The target is a bacterial very short patch repair endonuclease: MDHLEPKARSQLMSRVRSRNTQPEMKLRKALYARGLRYRLHAKELPGKPDIVFRTARIAIFVHGCFWHQHYGCIRAAVPKSNTAFWKKKLNGNVARDCRNREALIAIGYRVITVWECEIKTIEGLRTIVETIAHEVAEGHA

The starting design was a 72-residue minibinder: QLFGNVDYGNKRPVLRALRELLRLLRAGEDADDVDYLFRQVMMAADRRGVQIDEEMVEVIDEFMERVEEAAQ

Backbone model:
């Protein structure tokens, strides 16, 4: 049985949206504001990167630290209960990420992974945006 | 704060929360927003030592498949 009334469900999701901005959208807005123009070309590229700079040949993945297992990150801690279950699920994602990265490199792309924890703060977001801007400028050169 | 009041030390409330999150995905709610709630539920249940049973596995497997499809 659904235990949330429609009004209560709407209010819950509104509160989540006000607290939890999607990492990909946050980065896309910041890149656009910085003057960078990207294209979505995910269907044609290995792993369907979240953000693509086609001319500079840069593919960007925006990864949640838990699901994609950001090495050394507190947010990537594997649950202590049911560890075998979680390791199977999470290691599968890591293996897929690795294959996608290798495939993109093989066709001439540079791959940048942006972790959700790296863009939690305004300063972190600015640093990532400037790094990407630099890479894009280098790719045009 | 409906998910914040769930007794995460008991399998049935956890399973009900997971089923609600799956229903939200099926209803077209934003997958990233629902995934955030999913992580909160699972981390809270983990702190309480709740074991994942077969019913939970089925819900979690479908949840992850739908989240992955929404990202593609």
């Amino acid at each position: 049985m659904d235990h949330l009334e429609p009004k209560a469900r709407s209010q819950l999701m509104s509160r989540v949206r006000s607290r939890n901005t999607q990492p990909e959208m946050k980065l896309r807005k910041a890149l656009y504001a910085r003057g960078l123009r990207y294209r979505l070309h995910a269907k044609e590229l290995p792993g369907k990167p979240d953000i693509v700079f086609r001319t500079a040949r840069i593919a960007i993945f925006v990864h949640g630290c838990f699901w994609h297992q950001h090495y050394g990150c507190i947010r990537a801690a594997v649950p202590k209960s049911n560890t075998a279950f979680w390791k199977k699920k999470l290691n599968g994602n890591v293996a897929r990420d690795c294959r996608n990265r290798e495939a993109l490199i093989a066709i001439g792309y540079r791959v940048i992974t942006v972790w959700e924890c790296e863009i939690k703060t305004i300063e972190g977001l600015r640093t990532i945006v400037e790094t990407i801007a630099h890479e894009v400028a280098e790719g045009h050169a | 704060q409906l998910f914040g009041n769930v007794d995460y030390g008991n399998k049935r409330p956890v399973l009900r929360a997971l089923r609600e999150l799956l229903r939200l995905l099926r209803a077209g709610e934003d997958a990233d927003d629902v995934d955030y709630l999913f992580r909160q539920v699972m981390m809270a249940a983990d702190r309480r030592g709740v074991q994942i049973d077969e019913e939970m596995v089925e819900v979690i497997d479908e949840f992850m498949e739908r989240v992955e499809e929404a990202a593609q």

The site on the target had two main parts. Near the N-terminus, a loop carrying D2, H3 and L4 led into a helix with hydrophobic L12, M13 and V16, flanked by arginines from R9 to R19. Further along lay the aromatic residues F66, W67, F85 and W86, the loop residues P79, S81 and N82, and basic residues including K48, K88, K89, R96 and R99. Nothing was measured: all structures and outcomes here are computed predictions.

## Step 1: I52Q

The swap I52Q put a polar amide in place of a hydrophobic side chain in a binder loop. The starting design could not be placed reliably on the target, so I52 had no assignable partners. Predicted binding deteriorated, and the start remained the running best. The variant's placement was also uncertain, leaving no contacts to explain the result.

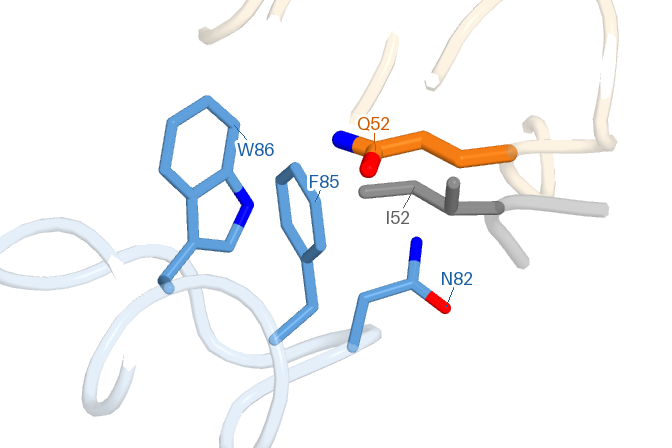
The I52Q swap near target N82, F85 and W86, with the old side chain gray, the new one orange and target residues blue. Each close-up shows one of several predicted models, with close polar atoms joined by dashes; some don't hold up in repeat predictions, and the text doesn't count them.

## Step 2: E29M

E29M exchanged an acid in another binder loop, its partners likewise unknown, for methionine. What it did, basically, was reduce predicted binding, and it was dropped. Again there was no trustworthy complex to interpret.

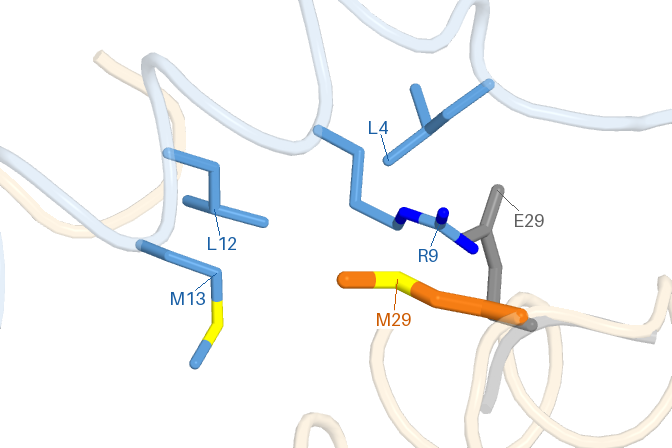
E29M near target L4, R9, L12 and M13, with the old binder laid onto the new pose.

## Step 3: R16T

R16T replaced an arginine in the binder's first helix, also without assignable contacts, with threonine. One would expect this variant to bind more weakly than the running best, and it was set aside. Its position on the target stayed unresolved, so the cause was unclear.

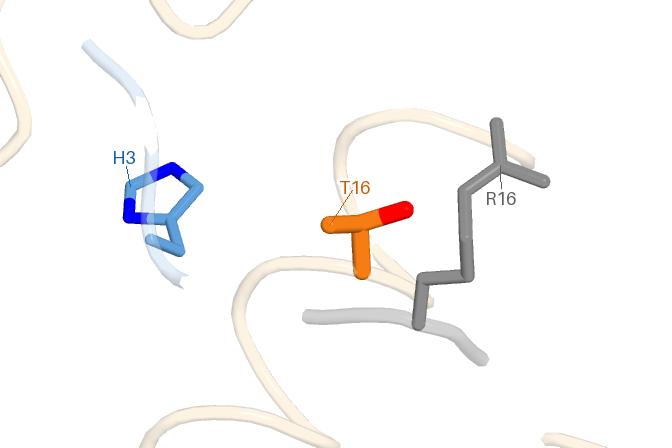
R16T shown with target H3.

## Step 4: D46N

D46N turned an acid in the binder's second helix, with no known partners, into its neutral amide. In terms of predicted binding, the swap made the binder far superior to the running best, and it was carried forward.

The complex now had a well-defined arrangement, with binder N46 lying against target W86 and hydrogen bonding to it. That contact may have helped seat the helix, although without a reliable earlier structure it was hard to say what the aspartate had done differently.

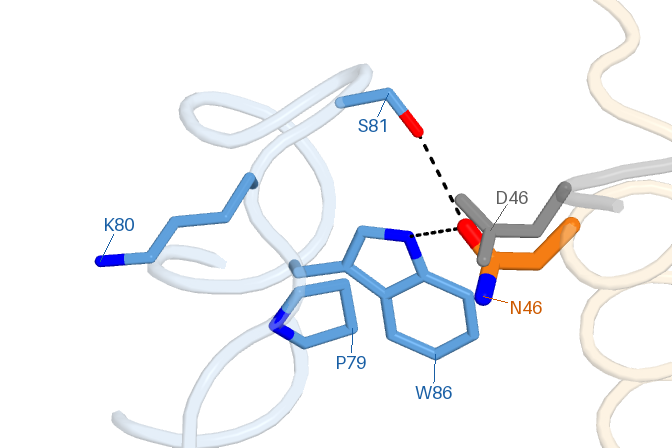
D46N with target P79, K80, S81 and W86.

## Step 5: R39D

R39D reversed a charge in the second helix, where binder R39 had rested on target W67, close to the positive charge of target K89. Modelled binding improved, and the variant became the running best.

D39 kept the contact with W67 and formed a salt bridge with K89, although binder M43 lost touch with target W86. The likely gain was electrostatic, since a repulsion had become an attraction.

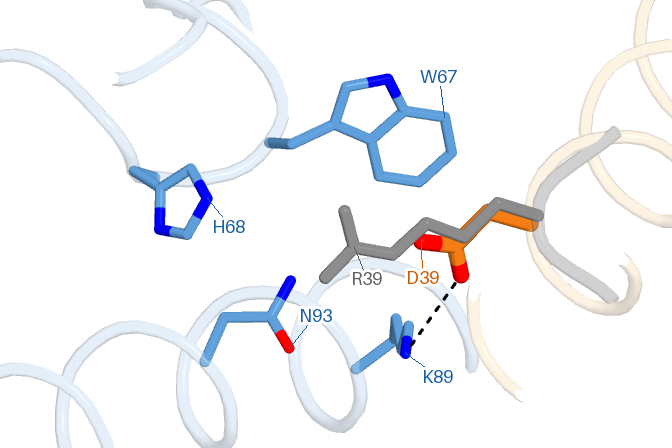
R39D with target W67, H68, K89 and N93.

## Step 6: R23L/E29W

R23L/E29W made two charged binder positions hydrophobic. R23, in the first helix, had touched target H3, while E29 had lain against target R9 and M13 and formed a salt bridge with R9. The pair's net effect was to reduce predicted binding, and neither swap was kept.

L23 still met H3, and W29 spread over target D2, L4, R9, L12 and M13, hydrogen bonding to D2. Other contacts appeared too, but the R9 salt bridge went, as did the hydrogen bond from binder E20 to the backbone of target L4. The added surface probably did not repay those polar losses, though the blame could not be divided between the swaps.

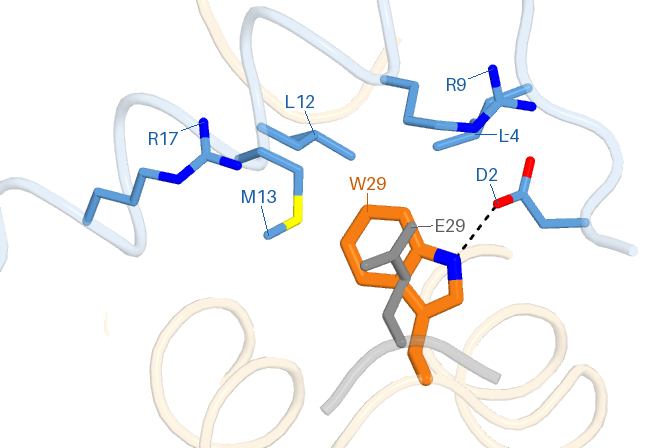
E29W among target D2, L4, R9, L12, M13 and R17.

## Step 7: N46D/V57Q

N46D/V57Q restored the original aspartate and put a glutamine in the binder's third helix. N46 had been hydrogen bonding to target S81 and W86, whereas V57 had no consistent target partner. This variant would be expected to bind more tightly than the running best, and both swaps were carried forward.

D46 kept those hydrogen bonds and added one to target N82, and binder M43 regained target W86. Q57 made no lasting contact. That pointed toward position 46, but a contribution from Q57 could not be excluded. Since aspartate had fared far worse than asparagine in the starting background, its value probably depended on context, perhaps on D39 now helping to hold the helix in place.

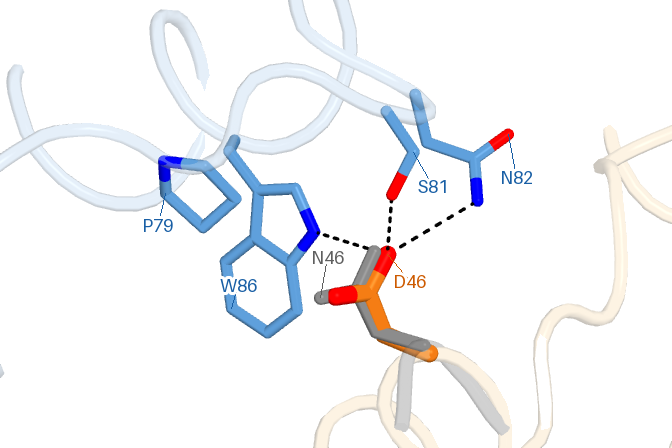
N46D with target P79, S81, N82 and W86.

## Step 8: L2I/I60T

L2I/I60T changed binder L2, a loop residue that grazed target L12 and R15, and I60, which leaned on target F85 from the third helix. For predicted binding, the pair left the binder on par with the running best, and it was not adopted.

I2 only brushed L12, and T60 still reached F85. Elsewhere, binder D35 gained a salt bridge to target R96, while binder R16 lost its packing against target D2. Both positions seemed tolerant of these changes, unless opposing effects cancelled.

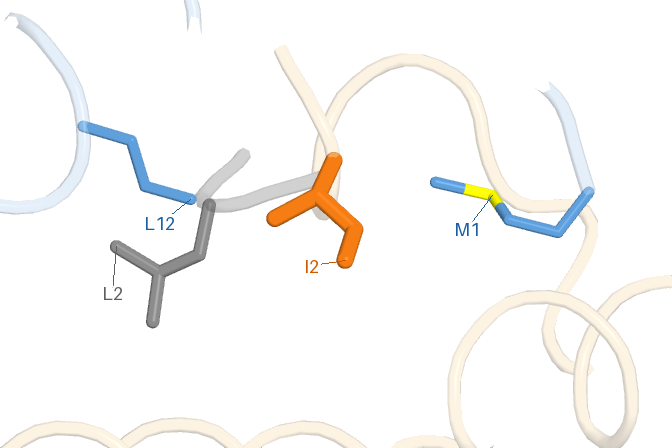
L2I near target M1 and L12, with the old binder superimposed on the new pose.

## Step 9: E29Y/D39E

E29Y/D39E altered two binder acids: E29, which met target R9 and M13, and D39, which met target W67 and K89. Computed binding remained comparable, so the running best stood.

Y29 kept M13 but gave up R9. The longer E39 preserved the W67 contact and the salt bridge, lay along K89 and hydrogen bonded to target N93, while binder D46 lost its bond to target N82. A gain at position 39 may have offset a loss at 29, but neither swap was tested alone.

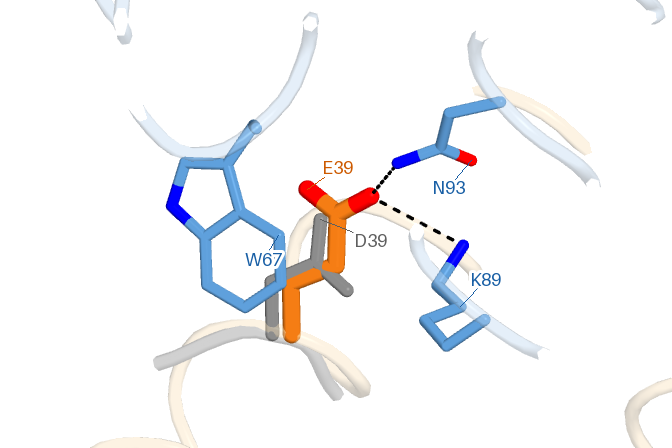
D39E with target W67, K89 and N93.

## Step 10: D39S

D39S put a small neutral side chain where binder D39 had touched target W67 and paired with K89. What this did was lower predicted binding, and the aspartate stayed.

S39 still touched W67, but the salt bridge was gone, along with the hydrogen bond from binder D46 to target W86. Taken with the arginine and glutamate variants, this suggested that negative charge was what mattered here, since all of them reached W67.

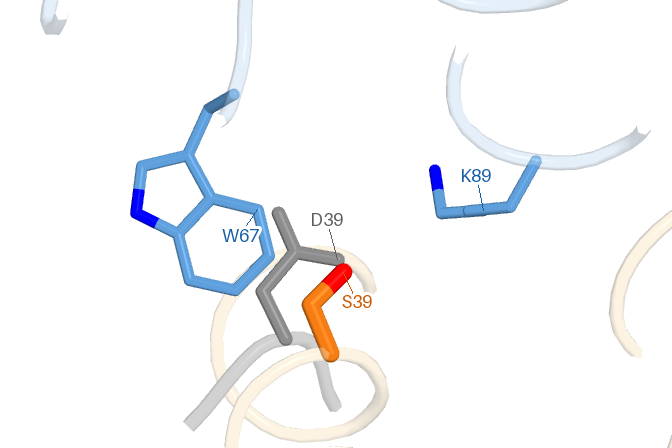
D39S with target W67 and K89.

## Step 11: A71L

A71L enlarged a residue at the end of the binder's third helix that had only skimmed target R96. One would expect the variant to bind about as tightly as the running best, and it was not kept.

L71 made fuller contact with R96, and binder F3 picked up target M1. A leucine against a flexible, charged side chain probably buried too little hydrophobic surface to matter.

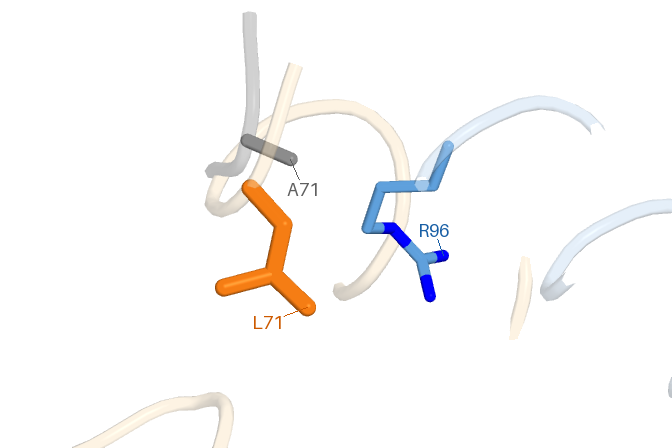
A71L beside target R96.

## Step 12: Y36E

Y36E placed an acid in the second helix, where the binder's tyrosine had lain against target R19. In predicted binding, this made the binder far inferior to the running best, and Y36 was retained.

E36 found no stable partner and the binder shifted on the target. Binder R16 lost its salt bridge to target D2, and binder E20 its contact with target H3. The broad ring presumably helped set the binder's orientation, which a negative charge could not do even in this arginine-rich region.

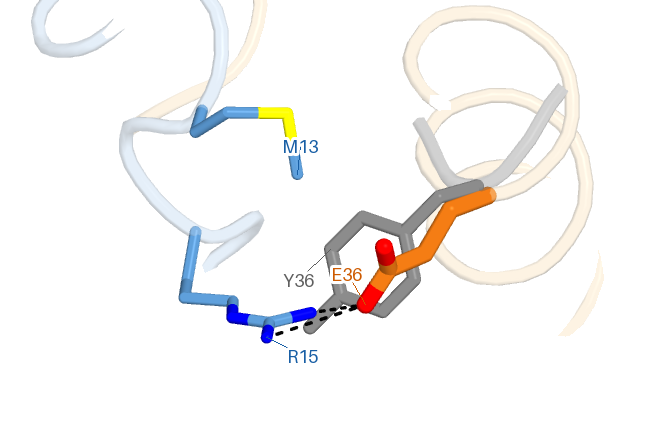
Y36E near target M13 and R15, with the old binder overlaid on the new pose.

## Step 13: D33A/E68D

D33A/E68D removed one binder acid and shortened another. D33, in the second helix, had touched target V16 and paired with R19, while E68, in the third, had formed salt bridges with target R96 and R99. Predicted binding deteriorated, and both swaps were discarded.

A33 kept only V16, and D68 no longer engaged the target, apparently for lack of reach. Binder D30 also lost its salt bridge to target K48. The missing charge pairs were the likely cause, though each swap's share was unknown.

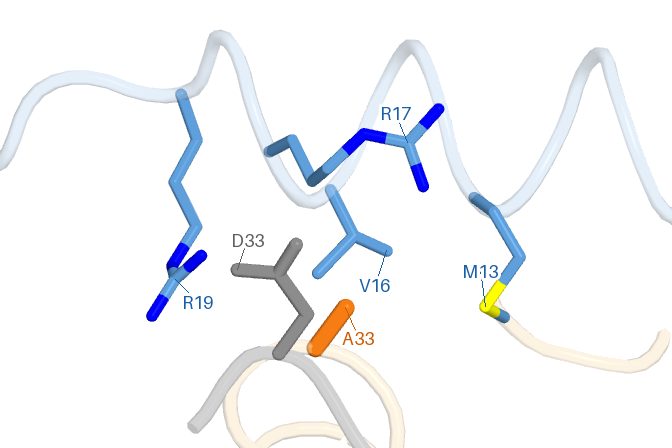
D33A with target M13, V16, R17 and R19.

## Step 14: D46G

D46G removed the binder side chain that hydrogen bonded to target S81, N82 and W86 and rested on the W86 ring. Basically, it cut predicted binding sharply, and the running best was unchanged.

G46 managed only a backbone hydrogen bond to S81, and binder D30 and D32 lost their salt bridges to target K48. Losing the polar network probably loosened the interface, and glycine may also have destabilized the helix.

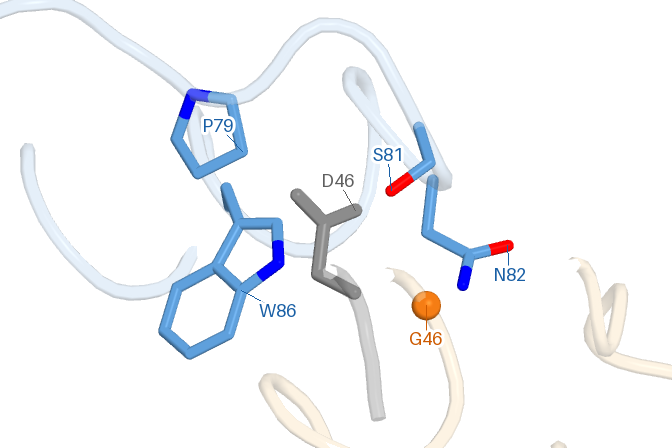
D46G with target P79, S81, N82 and W86.

## Step 15: E29K

E29K reversed the charge of the binder loop residue that paired with target R9 and touched M13. Compared with the running best, this variant would be expected to bind more weakly, and it was dropped.

K29 made no persistent contact, and binder E20 and R23 lost contacts with the target's H3 and L4 stretch. Lysine could not pair with R9 and was probably repelled by it. The methionine, tryptophan and tyrosine variants had not improved on glutamate either, consistent with a useful salt bridge.

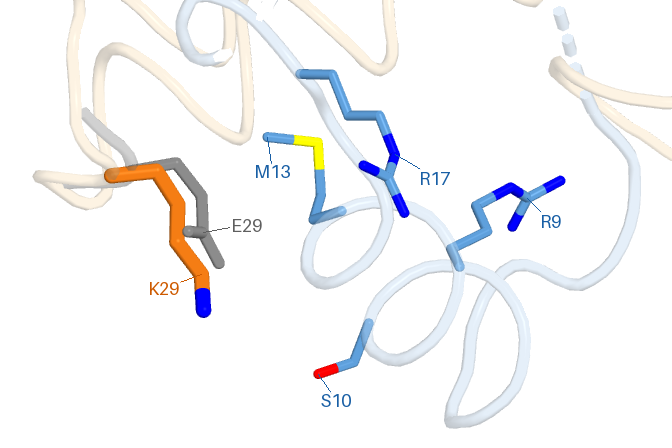
E29K with target R9, S10, M13 and R17.

## Step 16: R23H

R23H changed the binder arginine that by now both touched and hydrogen bonded to target H3. As far as modelled binding went, the variant was level with the running best, which stayed in place.

H23 still lay against H3, and binder E20 now supplied a hydrogen bond to that residue, perhaps in compensation. Binder R16 lost its salt bridge to target D2 at no evident cost, suggesting some latitude at this edge.

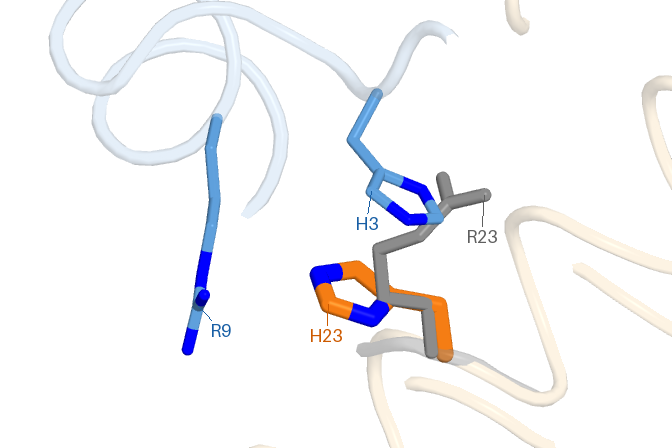
R23H with target H3 and R9.

## Step 17: F38W/D46E

F38W/D46E enlarged two residues of the binder's second helix. F38 had nestled against target F85 and K89, and D46 had bonded to target S81, N82 and W86. Computed binding deteriorated, and the pair was not kept.

E46 preserved those hydrogen bonds and also reached target P79, but W38 only grazed F85 and no longer met K89. Binder R16 also parted from target D2. A poor fit of the larger ring seemed the simplest reading, although a cost from the longer acid could not be ruled out.

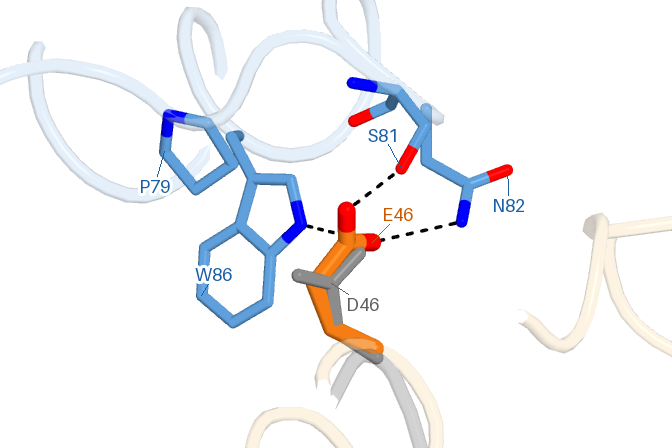
D46E with target P79, S81, N82 and W86.

## The best design and what the target favors

The best design overall came from step 7: QLFGNVDYGNKRPVLRALRELLRLLRAGEDADDVDYLFDQVMMAADRRGVQIDEEMQEVIDEFMERVEEAAQ

It differed from the start by R39D/V57Q, position 46 having returned to aspartate. It was predicted to bind far better than the start, with a confidently modelled interface.

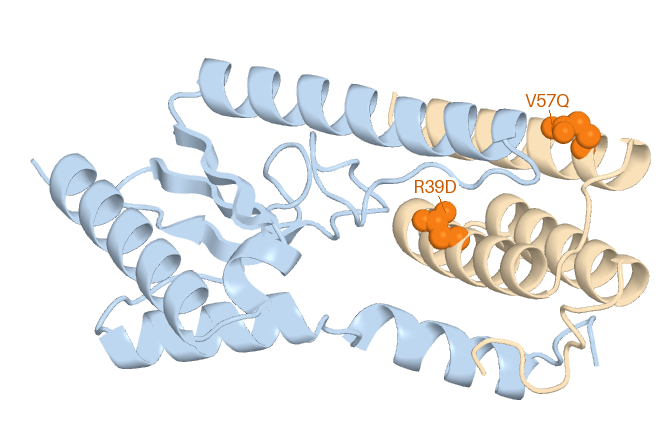
The whole final complex, with the target pale blue, the binder pale orange and the side chains that differ from the start as orange spheres.

The predictions favored a binder whose second helix carried most of the interface. The clearest preferences were an acid at 39 facing target K89, tyrosine at 36 against target R19, and a hydrogen-bonding side chain at 46 for target S81, N82 and W86, where the choice of acid or amide appeared to depend on context.

Hydrophobic residues filled out the modelled interface, though most were never varied alone. Binder L37 met target L12, M13 and V16, while binder F38, M42, M43, I52, I60 and M64 covered the target's aromatic patch. Around these, the predictions favored acids able to reach the target's basic residues: binder E29 for R9 and, on joint evidence, D33 for R19 and E68 for R96 and R99.

The choices to avoid in the binder were positive charge at 29 or 39, serine at 39, glutamate at 36 and glycine at 46. Glutamine at 52 and threonine at 16 also fared worse, though only in the unresolved starting background. Positions 2, 23, 60 and 71 tolerated some change, but no variant that added hydrophobic bulk improved predicted binding.